Side-chain swaps in a nanobody against a YgiT-type zinc finger protein

The target was a YgiT-type zinc finger protein from a Planctomycetota bacterium, possibly a single domain of it: MQNVAQGPTNHICPVCAGNVDEFVPPVIVVKQEETGDTILRVGTCCPRCASEVASKPMLYADAAEANRVAEGVTGF

The starting nanobody, numbered sequentially along its chain, was: QVQLQESGGGLVQAGGSLRLSCAASRSSISDYAMNWYRQPPGMQRELVATINDADYTYYADSVKGRFTISRDRARNTVYLQMNSLKPEDTGVYYCNARRFDYYSGELESYWGQGTQVTVSS

The two are predicted to dock like this:
Amino acid sequence: MQNVAQGPTNHICPVCAGNVDEFVPPVIVVKQEETGDTILRVGTCCPRCASEVASKPMLYADAAEANRVAEGVTGF
Amino acid sequence: QVQLQESGGGLVQAGGSLRLSCAASRSSISDYAMNWYRQPPGMQRELVATINDADYTYYADSVKGRFTISRDRARNTVYLQMNSLKPEDTGVYYCNARRFDYYSGELESYWGQGTQVTVSS
């Protein structure tokens, strides 16, 4: 089995806007919604950005889902 | 350290087009994600478009199909082609360069001075 784990769904790091590194494990974020939970595999450019997402997952979840950098978070 | 200079703003009639340029100096932008933001009058600045260091793009829903971001690596310049302009597109447009600096562990973020775009009805 060549590809048993799914990679991240986004290409733009929600923390830094940089290219998502396939070798940095995605951060698993669960969005709780009225119709059920949505599971996101949030890709980042580096382990430091991954830690930032893990520390504030709801802050980055919508940006990652939209494949964009988050606004108003770090120095905006 | 990157220095950014926007140009190409101006007054245009609704339905018209403008092309904004963001010329970078002091460093190559090849390793940076490049963003366009805009600040409408009396409103918060908002992300309009991104082209990252691997050329993946993002567009805000309000501009999809009308705006195109592109990069000319040889000229160290990023463009925003704006077609079918609406009065709602009025604002100051800012170019932004972002990169995670592996050695410092900090997010680099550099801004241009902005260029005014005014779309009359």
């Amino acid at each position: 089995m060549q590809n048993v784990a799914q990679g991240p769904t986004n290409h733009i790091c929600p923390v830094c806007a940089g290219n998502v590194d396939e070798f940095v494990p995605p951060v698993i974020v669960v969005k709780q919604e009225e119709t059920g939970d949505t599971i996101l595999r949030v890709g980042t450019c580096c382990p430091r950005c991954a830690s930032e997402v893990a520390s504030k997952p709801m802050l980055y979840a919508d940006a990652a889902e939209a494949n964009r950098v988050a606004e108003g978070v770090t120095g905006f | 350290q990157v220095q950014l200079q926007e140009s190409g703003g101006g007054l245009v009639q609704a339905g018209g087009s403008l092309r904004l340029s963001c010329a970078a100096s002091r460093s190559s932008i090849s390793d940076y994600a490049m963003n366009w933001y805009r600040q409408p009058p009396g409103m918060q600045r908002e992300l309009v478009a991104t082209i990252n260091d691997a050329d993946y793009t993002y567009y805000a829903d309000s501009v999809k199909g009308r705006f195109t971001i592109s990069r000319d690596r040889a000229r160290n310049t990023v463009y925003l082609q704006m077609n079918s302009l609406k009065p709602e597109d009025t604002g100051v447009y800012y170019c932004n360069a972002r990169r995670f600096d592996y050695y410092s562990g900090e997010l680099e973020s550099y801004w241009g001075q902005g260029t005014q775009v005014t779309v009359s009805s």

All structures and binding outcomes here were computed, and none was measured.

The first design swapped Y to W at position 56, in CDR2, and was predicted to boost binding. The tyrosine had rested on the target's H11 and I12 and hydrogen-bonded to H11. Tryptophan gave up that bond but lay against both residues, so its broader ring may have mattered more. Elsewhere, the binder's N52 gained a hydrogen bond to the target's A17 backbone, while G105 lost its backbone bond to the target's R48. This became the template, the best design so far and the basis for the next swap.

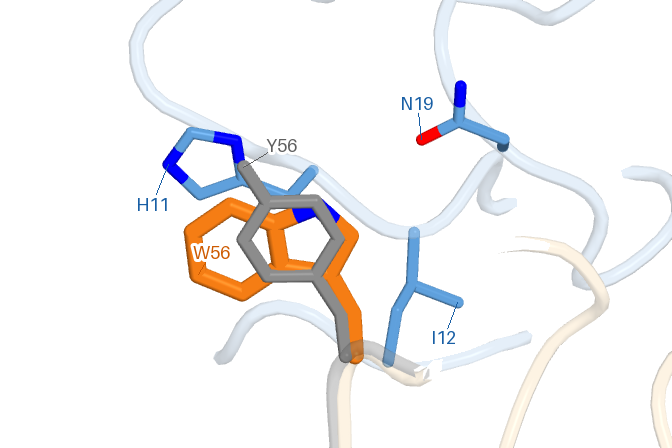
Y to W at position 56 beside target H11, I12 and N19, with the old side chain gray, the new one orange and target residues blue. Throughout, dashed lines are the polar contacts of just the one model drawn; only those that persist from model to model count as bonds in the text.

Swapping A to L at position 54, also in CDR2, was expected to hurt. Both side chains sat against the target's N19, but with leucine the bond from the binder's N52 to the A17 backbone disappeared. The extra bulk perhaps nudged the loop. Alanine stayed.

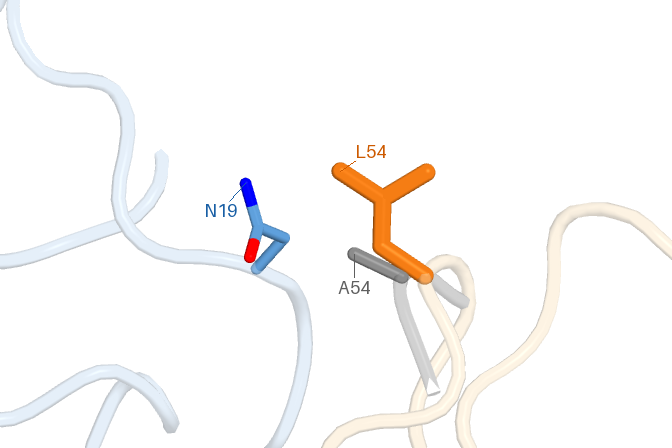
A to L at position 54, next to target N19.

The next design combined A to E at position 33, R to K at position 98 and G to L at position 105, and was computed to be strongly unfavorable. In the template, A33 of CDR1 had lain against the target's A17. In CDR3, R98 had grazed the target's V15, C16 and V69, and G105 its R48. The variant could not be placed reliably, so no single swap could be blamed, and all were dropped.

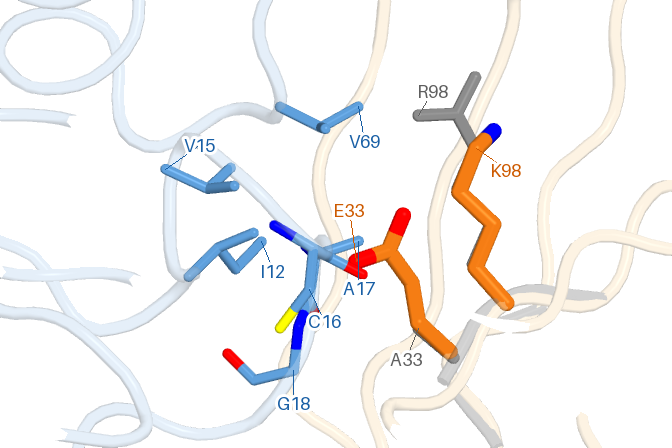
A to E at position 33 and R to K at position 98, overlaid on the template's pose near target V15, C16, A17 and V69.

Y to L at position 58, in CDR2, was predicted to diminish binding sharply. The tyrosine had leaned on the target's R68, and without it no dependable binding arrangement emerged. An aromatic face suits arginine's flat, charged end, which leucine probably could not cover in the same way. Tyrosine was kept.

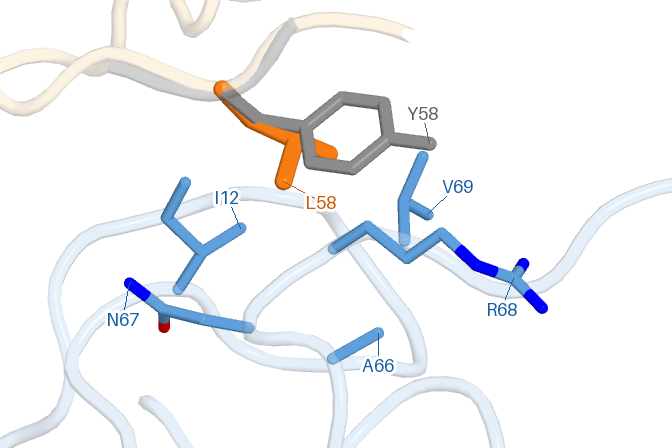
Y to L at position 58, overlaid on the template's pose near target N67, R68 and V69.

Together, A to T at position 33, T to F at position 50 and G to A at position 105 were expected to hurt badly. The original residues had met the target's A17, brushed its I12 and skimmed its R48, respectively. Every swap added bulk, so crowding was plausible, but the modelled complex was too uncertain to show where. The template stood.

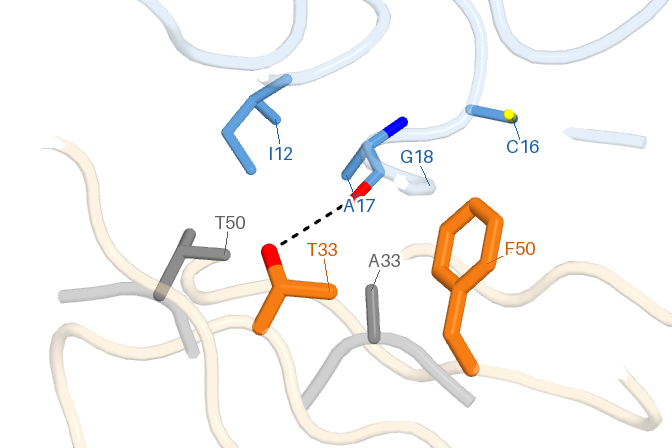
A to T at position 33 and T to F at position 50, with target I12, C16, A17 and G18.

On its own, A to V at position 33 was computed to be highly unfavorable. Alanine's methyl group had fitted against the target's A17, whereas valine left the binder without a credible placement. This suggested little room at that spot, consistent with the designs carrying glutamate or threonine there. Alanine remained.

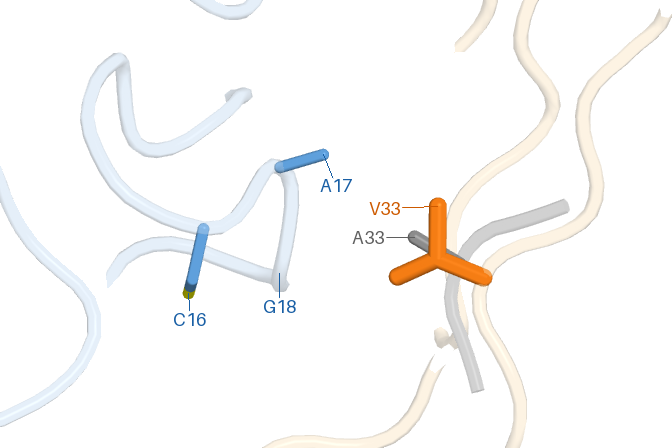
A to V at position 33, facing target C16, A17 and G18.

For N to S at position 52, the prediction was greatly diminished binding. This CDR2 asparagine had hydrogen-bonded to the target's A17 backbone and nestled against G18. Serine is polar too but may have been too short to reach, although the variant's position was too doubtful to confirm that. The swap was discarded.

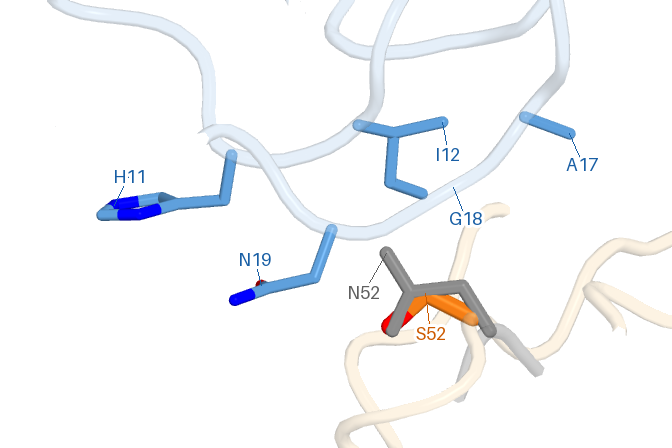
N to S at position 52, near target A17, G18 and N19.

G to D at position 105 was expected to help. Glycine had only skimmed the target's R48, while aspartate formed a salt bridge with it. Supplying an opposite charge to that arginine was the likely benefit. D105 joined W56 in the template.

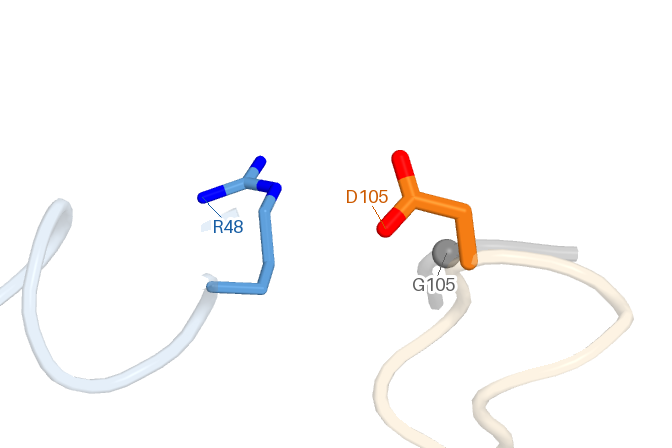
G to D at position 105, opposite target R48.

With Y to R at position 58, the computed effect was severely unfavorable. The tyrosine's contact with the target's R68 gave way to an unresolved interface. Charge repulsion could have contributed, but neutral leucine had also fared badly, so loss of the ring was the simpler reading. The template was unchanged.

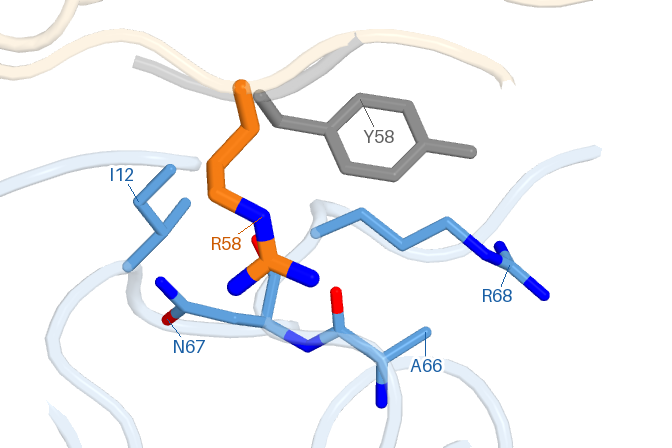
Y to R at position 58, overlaid on the template's pose near target I12, N67 and R68.

Changing N to D at position 35, in CDR1, was predicted to diminish binding greatly. Asparagine had lightly touched the target's A17 and V69. Aspartate grazed only V69, and the binder's W56 gained a hydrogen bond to the target's N19. These small shifts did not explain so large an effect, though an unpaired charge beside nonpolar residues might have been costly. Asparagine was retained.

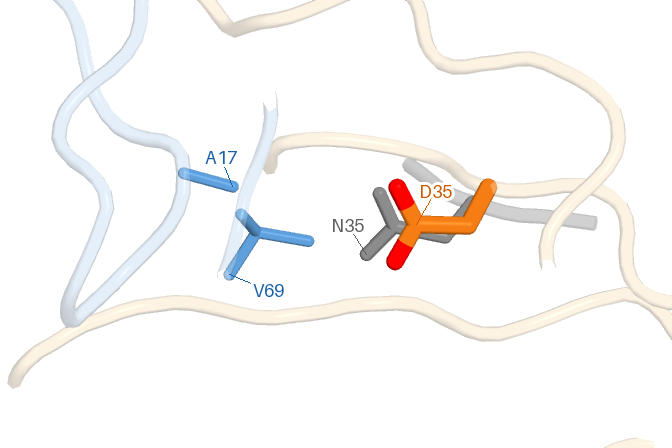
N to D at position 35, with target A17 and V69.

S to N at position 109, in CDR3, was computed to be roughly neutral. Neither residue made lasting contact with the target, which fitted the lack of change. The template kept its serine.

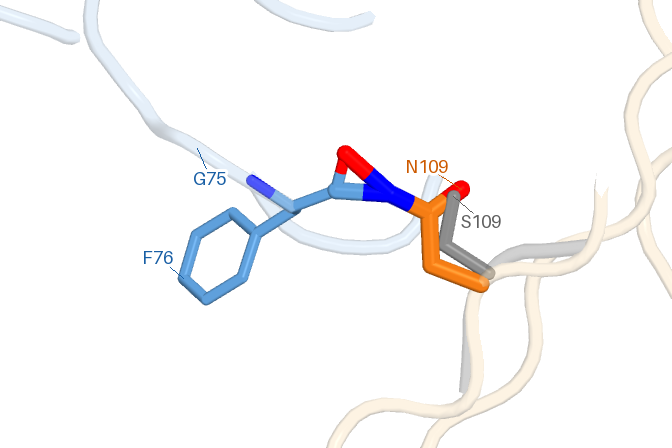
S to N at position 109, with target G75 and F76.

A design carrying N to D at position 35, Y to E at position 58 and D to R at position 105 was expected to hurt severely. It replaced the light contacts with the target's A17 and V69, the ring against its R68 and the salt bridge to its R48, and yielded no trustworthy complex. D35 alone had already been costly, so the effects of the other swaps could not be separated out. None was carried forward.

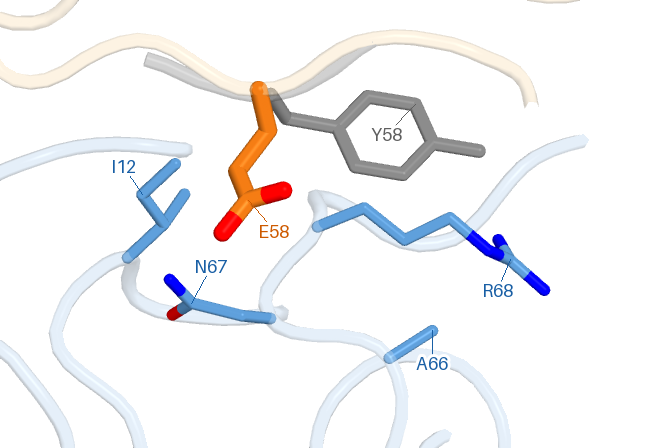
Y to E at position 58, overlaid on the template's pose near target A66, N67 and R68.

L to N at position 107, in CDR3, was computed to be unfavorable. Leucine had pressed against the target's C16 and F76, whereas asparagine merely brushed V15 and C16. The binder's F100 lost its contact with F76 as well. A polar amide apparently could not hold this hydrophobic cluster together, and leucine stayed.

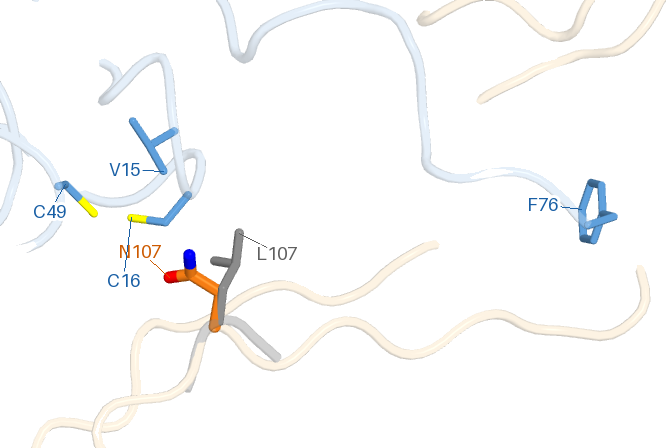
L to N at position 107, among target V15, C16, C49 and F76.

Within CDR3, F to L at position 100, E to D at position 108 and S to N at position 109 were jointly predicted to boost binding. Leucine covered the same target residues as phenylalanine had: C16, C46, R48, C49 and F76. Position 108 made no persistent contact either way, but N109 now lay against the target's T74 and hydrogen-bonded to its backbone. The binder's W56 gained a bond to the target's N19, and D105 stayed against R48 but lost the salt bridge. N109 alone had been neutral, and the gain could not be assigned to any one swap. All three entered the template.

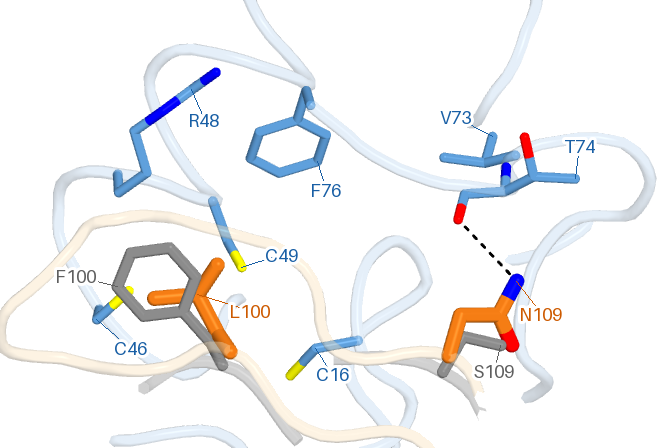
F to L at position 100 and S to N at position 109, with target C16, C46, R48, C49, T74 and F76.

L to R at position 100 was expected to hurt. Arginine kept most of leucine's contacts and reached the target's C45, but it lost F76 and brought a positive charge close to R48. The binder's D53 gained contact with the target's N19, and Y102 with C46 and P47. However, W56 lost its bond to N19, and R98 let go of the target's V69 and the V73 backbone. The patch seemed to prefer a nonpolar partner such as leucine or phenylalanine, and L100 was kept.

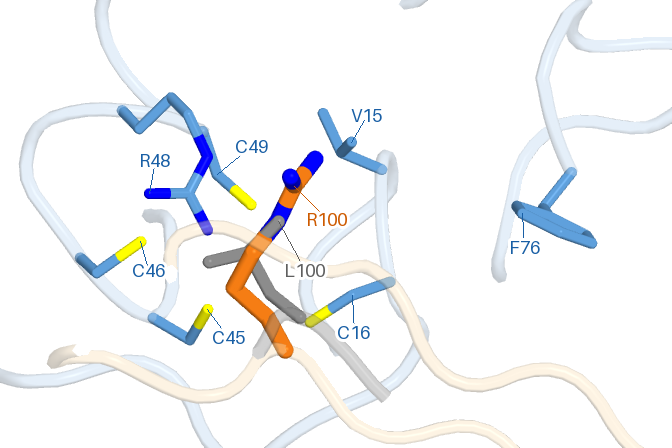
L to R at position 100, near target C16, C45, C46, R48, C49 and F76.

Combining N to L at position 52, A to S at position 54 and R to S at position 99 was predicted to diminish binding drastically. N52 had bonded to the target's A17 and G18 backbone, A54 had met its N19, and R99 had grazed its C16. The variant had no convincing placement. Losing the asparagine's amide was a reasonable suspect, given the earlier serine result, but this design did not isolate it. The swaps were dropped.

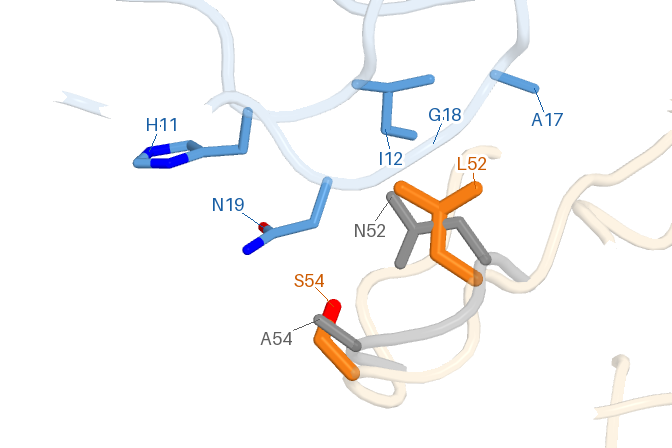
N to L at position 52 and A to S at position 54, overlaid on the template's pose near target A17, G18 and N19.

The best design therefore carried W56, L100, D105, D108 and N109. It was predicted to bind far better than the starting nanobody, with moderate confidence in its modelled interface. Its sequence was: QVQLQESGGGLVQAGGSLRLSCAASRSSISDYAMNWYRQPPGMQRELVATINDADWTYYADSVKGRFTISRDRARNTVYLQMNSLKPEDTGVYYCNARRLDYYSDELDNYWGQGTQVTVSS

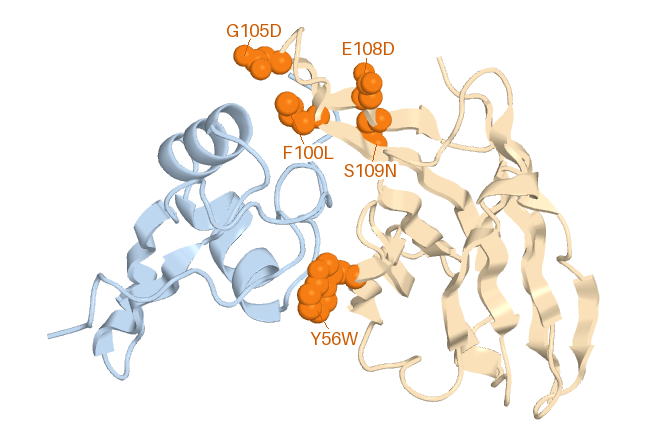
The final complex, with the target pale blue, the binder pale orange and side chains that differ from the start as orange spheres.

Against this target, the predictions favored hydrophobic side chains at binder positions 100 and 107, covering the target's cysteines and F76. They favored aromatic rings in CDR2, with W56 over the target's H11 and I12 and Y58 against its R68. The target's A17 to N19 loop was best met by small alanines at 33 and 54 and a backbone-bonding asparagine at 52. Aspartate at 105 suited the target's R48, although the salt bridge did not persist. The binder's L47, D53, R98 and N109 added hydrogen bonds to the target's backbone, but their individual worth was not established. The predictions argued against bulk at 33 or 54, a shorter side chain at 52, losing the ring at 58, a negative charge at 35, a positive charge at 100 and a polar residue at 107.